Designing a minibinder against a DUF4286 family protein

The target is a DUF4286 family protein from a Chloroflexota bacterium: MAKYVFVVLSNSVSDDVDDEFNEWYSGIHVPDFLQFDSVLSARRFTRAEHQFLPSDDALGRRYLAIYEVETDDPAALFEDVHAARVDGRIRPTETIQRDPPPITMLFELTEGPVS

The starting binder has 81 residues: SMFEEYGLSKKEQKLLTKILKAFYREAYKNPGADFDELADLHVEVYDKKVKENPGFSEKELKKIFDASRDAMVDYYEDPDV

Backbone model:
């Protein structure tokens, strides 16, 4: 099986719902996504104040989720993820900003941990 | 969920799931498809899956069609999680 990280960059719709967004993401969304056998772990991050270059905000997203994924068929996984949003296995929120939408990307592992 | 919203039986849910997975697979092959193109794709996939899975009444098929069309609309308006 190949190993990946699935990266999701997102915002809440406004500061007013930020606490609700983060509670939903950590308490509801992440556990729902971990139901897939191919999804091994999840970590959530908030954009740090200090960046490598000042004023670097090219992506315009405050929150990052990284999921470790192991699968022989990532297309089938994502088809099932889409279906899970419809059948209720993945519970939605009105607090996530959809315009602009979240940025998602799947990266395949090239090299294991290096120390 | 659409399953709850439309009151789908387990049998209806199984066919809806088959339609949705096939739709998402085909939609992926057509990046940048507009609404009309996705709507046509949905109908094509629906018709194929209904033909492959007989045994549903017209009333059941109407619910499944409406639910899958709403999922297509949702995909067009919000294609990511």

The site centres on the target's helical stretch from E79 to D87. Binder helix 2 meets its acidic E79 and D80, the N-terminus meets V86 and D87, and helix 4 and the tail meet R85 and R98. Every structure and outcome here is computed, so all conclusions about binding are predictions. Each candidate is compared with the reference, the best design so far.

1. What does D78N+D80E+V81Q do in the binder's tail? Result: the modelled interface deteriorates sharply. Binder D78 forms salt bridges with target R85 and R98, and binder V81 rests against R85. The candidate has no reliable placement, and the three mutations cannot be separated.

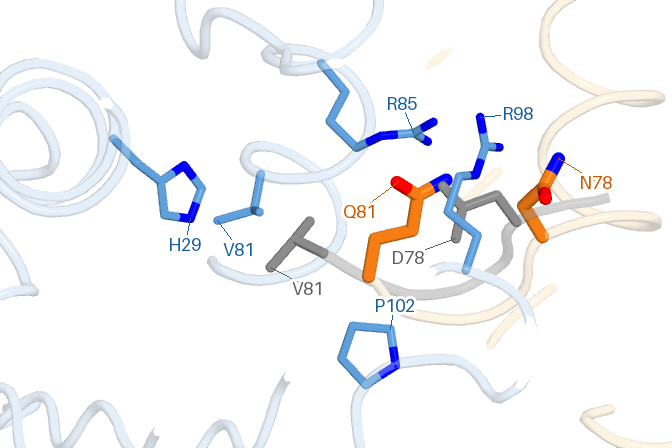
V81Q and D78N near target H29, R85 and R98, with old side chains gray, new ones orange and target residues blue. Only one of the repeated predictions is pictured each time, with dashes for its possible hydrogen bonds; some don't hold up in repeat predictions, and the text doesn't count them.

2. How does F3L+D74E+V81N, spanning both ends of the binder, fare? Result: the modelled interface deteriorates greatly, leaving no dependable binding mode. In the reference, F3 lies against target D87, while D74 and V81 engage target R85. A smaller hydrophobe, a longer acid or a polar terminus could each be responsible.

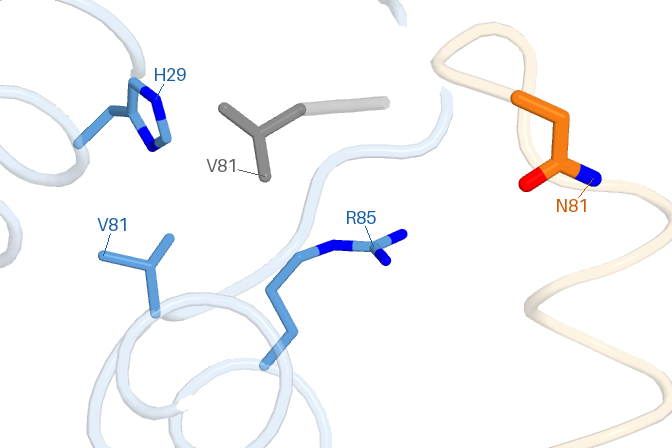
V81N laid onto the reference pose, near target H29, V81 and R85.

3. What follows from Y28M in helix 2? Result: the modelled interface holds about level. The tyrosine has no steady partner, whereas flexible methionine reaches target A75, F78 and E79. Extra contact evidently need not bring a benefit.

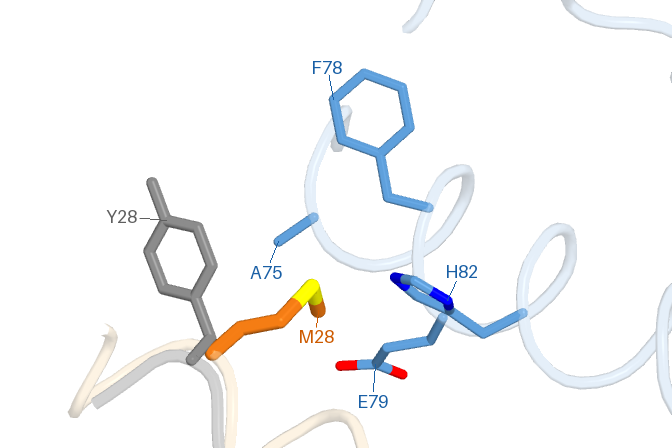
Y28M beside target A75, F78, E79 and H82.

4. What about Y24Q+R25K+D78P, in helix 2 and the tail? Result: a large deterioration of the modelled interface, with no trustworthy pose. The mutations remove a ring lying on target E79, H82 and A83, alter a partner of E79, and take away the acid facing target R85 and R98.

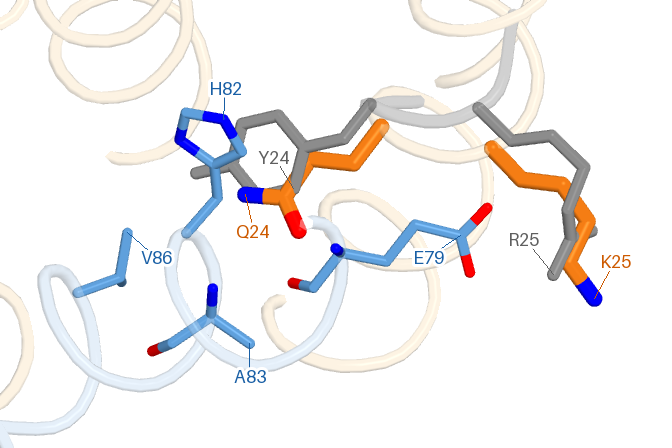
Y24Q and R25K near target E79, H82, A83 and V86.

5. And R25K alone? Result: the modelled interface is essentially unchanged. Lysine still lies against target E79 but lacks arginine's salt bridge. That bridge seems dispensable, although a new one between binder D80 and target R85 may compensate.

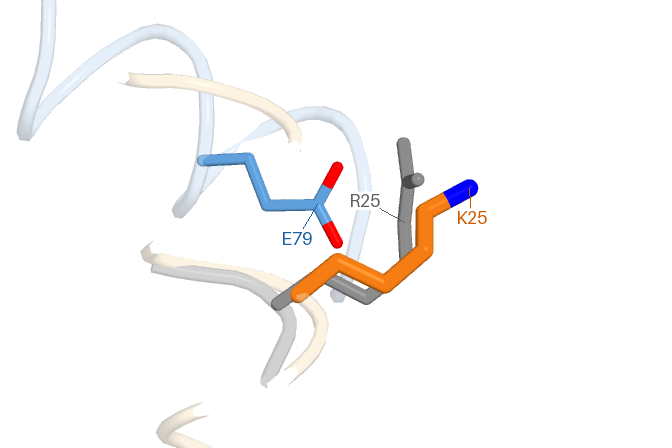
R25K beside target E79.

6. What happens with Y24L in helix 2? Result: the modelled interface deteriorates severely, and the binder's position becomes uncertain. Tyrosine spreads across target E79, H82 and A83. Leucine keeps the hydrophobicity, so the ring's flat shape, reach or hydroxyl probably matters.

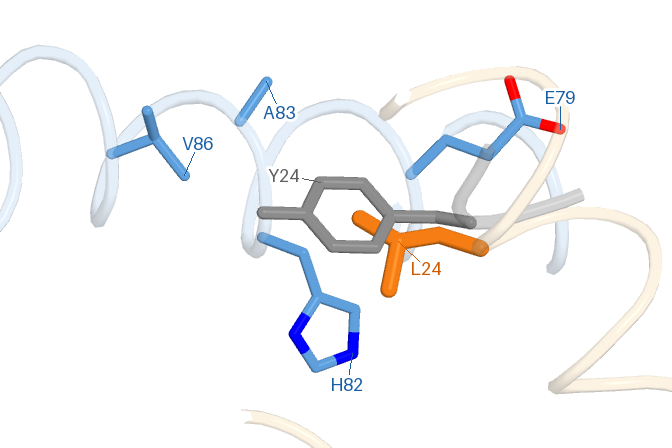
Y24L near target E79, H82, A83 and V86.

7. How does S1Q+D74A+Y75W, at the N-terminus and in helix 4, compare? Result: the modelled interface deteriorates heavily, without a credible pose. Alanine cannot keep D74's salt bridge to target R85. However, S1 against target D87 and Y75 against target H82 also grow larger, so the cause stays open.

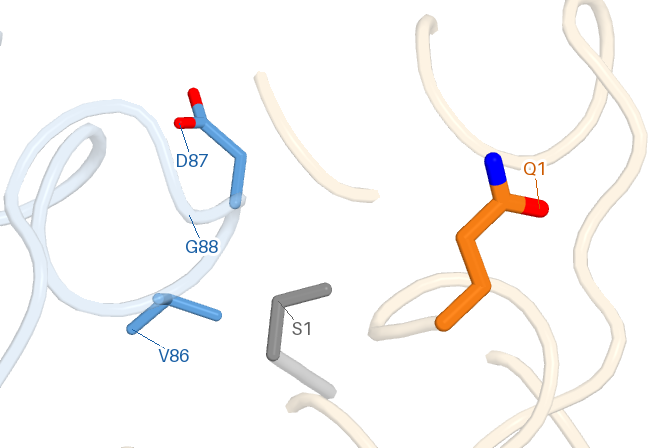
S1Q laid onto the reference pose, near target V86, D87 and G88.

8. What does R25V do in helix 2? Result: the modelled interface deteriorates sharply and no reliable pose emerges. Arginine and lysine are both long, positive and comfortable in helices. Short, branched valine may fail to reach target E79, miss its charge or weaken the helix.

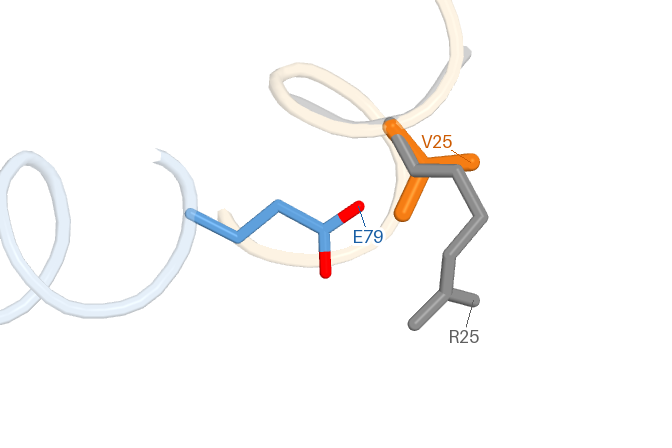
R25V beside target E79.

9. Where does F3Y+Y24R+R25K, across helices 1 and 2, lead? Result: to a major deterioration of the modelled interface, with placement unresolved. R25K is tolerated alone, so suspicion falls on the lost ring over target H82 or the added hydroxyl near target D87.

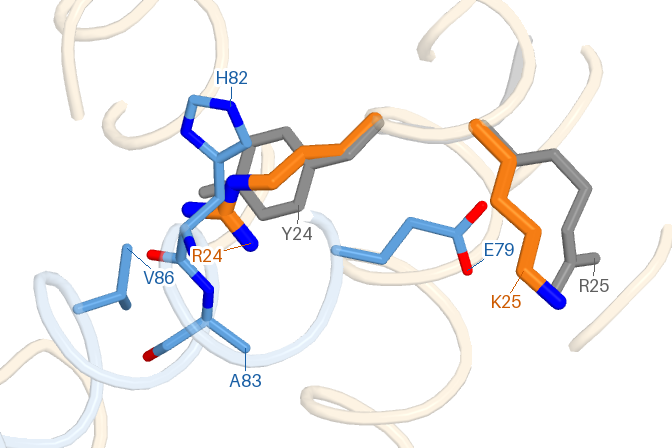
Y24R and R25K laid onto the reference pose, near target E79, H82, A83 and V86.

10. What about the tail mutation D78N alone? Result: the modelled interface improves, and this candidate becomes the reference. Neutral asparagine gives up the salt bridges to target R85 and R98 and rests on P101. Binder D80 pairs with R85 and binder V81 meets target F6. Shedding a charge may help the acidic tail settle, but both of those gains also appear in candidate 5, so they do not fully explain the improvement.

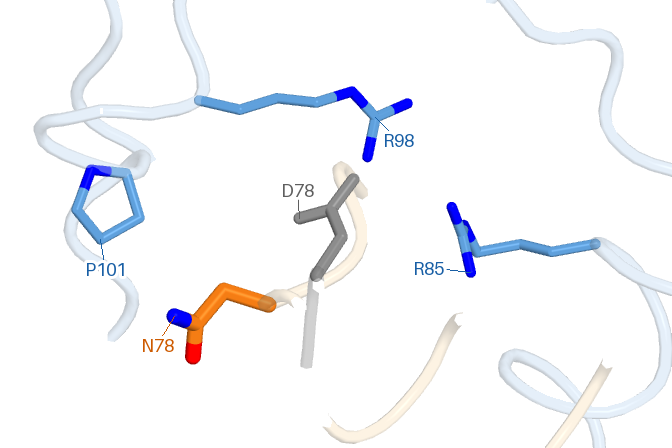
D78N near target R85, R98 and P101.

11. How does S1A+F3H+Y24H, at the N-terminus and in helix 2, fare? Result: the modelled interface deteriorates greatly, leaving no convincing pose. Histidine is too short to mimic Y24, which now also hydrogen-bonds to the backbone of target H82. Both residues resting on target D87 change too, so blame cannot be assigned.

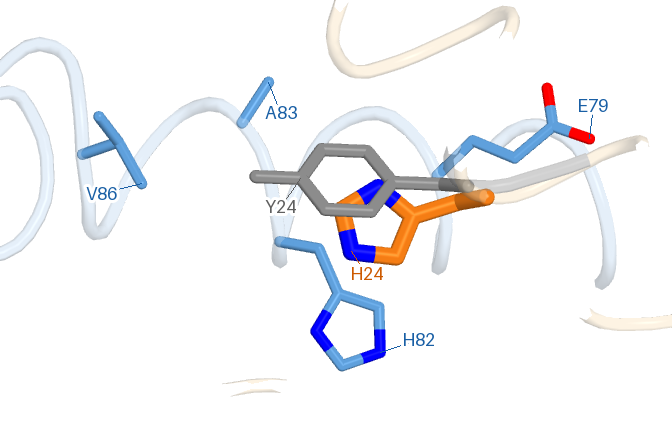
Y24H near target E79, H82, A83 and V86.

12. What does P79L do in the tail? Result: the modelled interface deteriorates. Proline lies on target R85, whereas leucine reaches R98 and P102, and neighbouring binder residues gain polar contacts. Meanwhile binder K21 loses its salt bridge to target D80, and Y24 leaves target A83. The cost to helix 2 may outweigh the tail's gains.

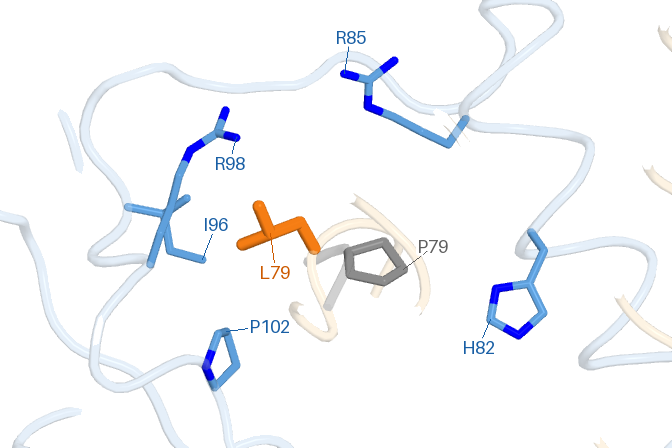
P79L near target H82, R85, R98 and P102.

13. What about D47K+P79L+V81F, in helix 3 and the tail? Result: the modelled interface improves greatly, and all three mutations enter the reference. Binder V81 touches target F6 and F33, whereas phenylalanine spreads over F6, V8, H29, I96, P102 and T104, keeping the backbone hydrogen bond to H29. L79 meets target R98 and P102, and its backbone bonds to R85, though K21 again loses target D80. Position 47 has no steady contact and P79L alone is unfavorable, so filling this largely hydrophobic pocket is the likeliest explanation, although V81F is not tested alone.

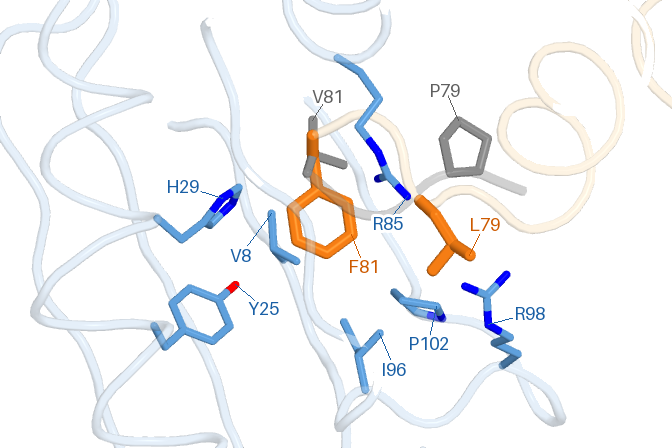
V81F and P79L near target V8, H29, R85, I96, R98 and P102.

14. How does M2F+L79K+F81V, at both ends of the binder, compare? Result: the modelled interface deteriorates severely, and no pose can be trusted. Valine shrinks the pocket-filling side chain, and lysine puts a positive charge where leucine meets target R98. Replacing M2, which packs and backbone-bonds with target V86, could also contribute.

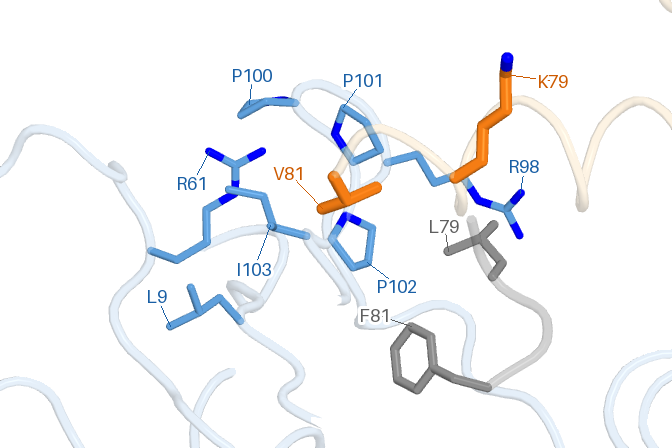
F81V and L79K laid onto the reference pose, near target R98, P101, P102 and I103.

15. What follows from L20A+K21R+Y28M in helix 2? Result: the modelled interface improves, giving a new reference with all three. K21 has no steady partner, but arginine bridges target E79 and D80 and rests on A83, despite the like charge of nearby R89. A20 only grazes target V86, which binder L16 now covers, and M28 has no steady contact. Y24 gains target F78 and E79, while Y75 leaves H82. The double salt bridge is a plausible cause, but is not isolated.

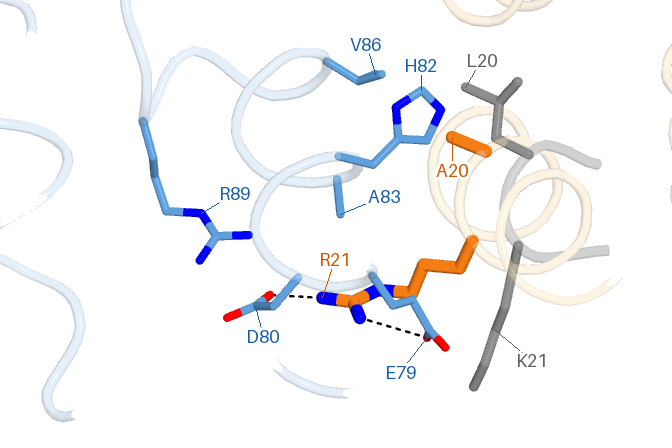
K21R and L20A near target E79, D80, A83, V86 and R89.

16. What does Y24N+D74K+N78D do across helix 2, helix 4 and the tail? Result: the modelled interface deteriorates heavily, with no dependable placement. The ring over target F78, E79 and H82 disappears, and lysine reverses the charge facing target R85 and R98. Binder N78 hydrogen-bonds to target T104 and the backbone of P102, and aspartate lacks its donor group. Any of these could hurt.

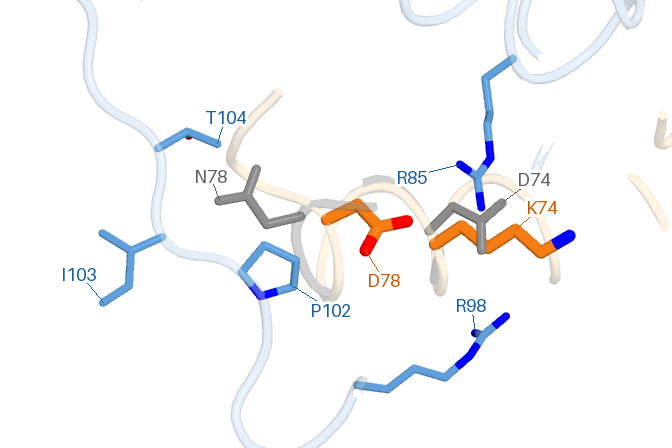
N78D and D74K laid onto the reference pose, near target R85, R98, P102 and T104.

17. How does R21K+L79P+F81V, in helix 2 and the tail, fare? Result: a large deterioration of the modelled interface. Lysine keeps the salt bridge to target D80 but loses the one to E79. Proline touches target P101 and loses the backbone bond to R85. Valine reaches target V8 and P102 but leaves the aromatic F6, F33 and F78, and binder N78 loses its hydrogen bonds. The tail appears less firmly anchored, though the three effects are mixed.

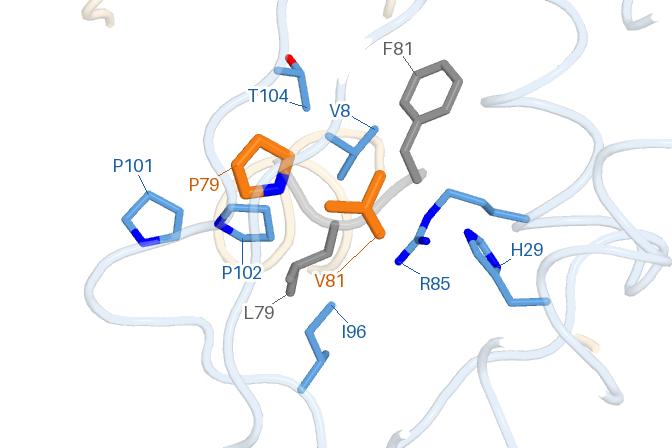
F81V and L79P near target V8, H29, R85, P101 and P102.

The best design is candidate 15, carrying L20A+K21R+Y28M+D47K+D78N+P79L+V81F, with a confidently modelled interface much improved over the start: SMFEEYGLSKKEQKLLTKIARAFYREAMKNPGADFDELADLHVEVYKKKVKENPGFSEKELKKIFDASRDAMVDYYENLDF

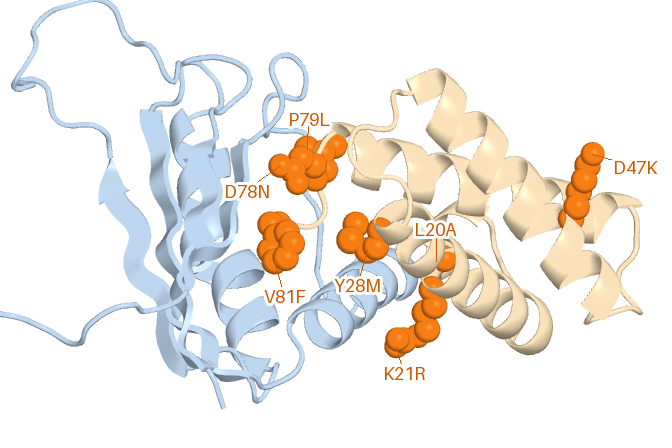
The whole final complex, with the target pale blue, the binder pale orange and side chains that differ from the start as orange spheres.

Against this target, the predictions favor two aromatic anchors: binder Y24 across target F78, E79 and H82, and binder F81 in the pocket lined by target F6, V8, F33, F78 and V81. They favor long, positive side chains facing target E79 and D80, with arginine at binder position 21 and arginine or lysine at 25. Acidic binder D74 and E77 complement the target's R85 and R98 patch, while position 78 prefers neutral asparagine to aspartate. Binder M2, F3 and L16 provide hydrophobic cover for target V86.

The predictions argue against leucine at binder position 24, valine at 25, and leucine at 79 without its accompanying mutations. Less certainly, because these changes only come in groups, they discourage other replacements of Y24, shrinking F81, altering the first three residues, and placing positive charge opposite target R85 and R98.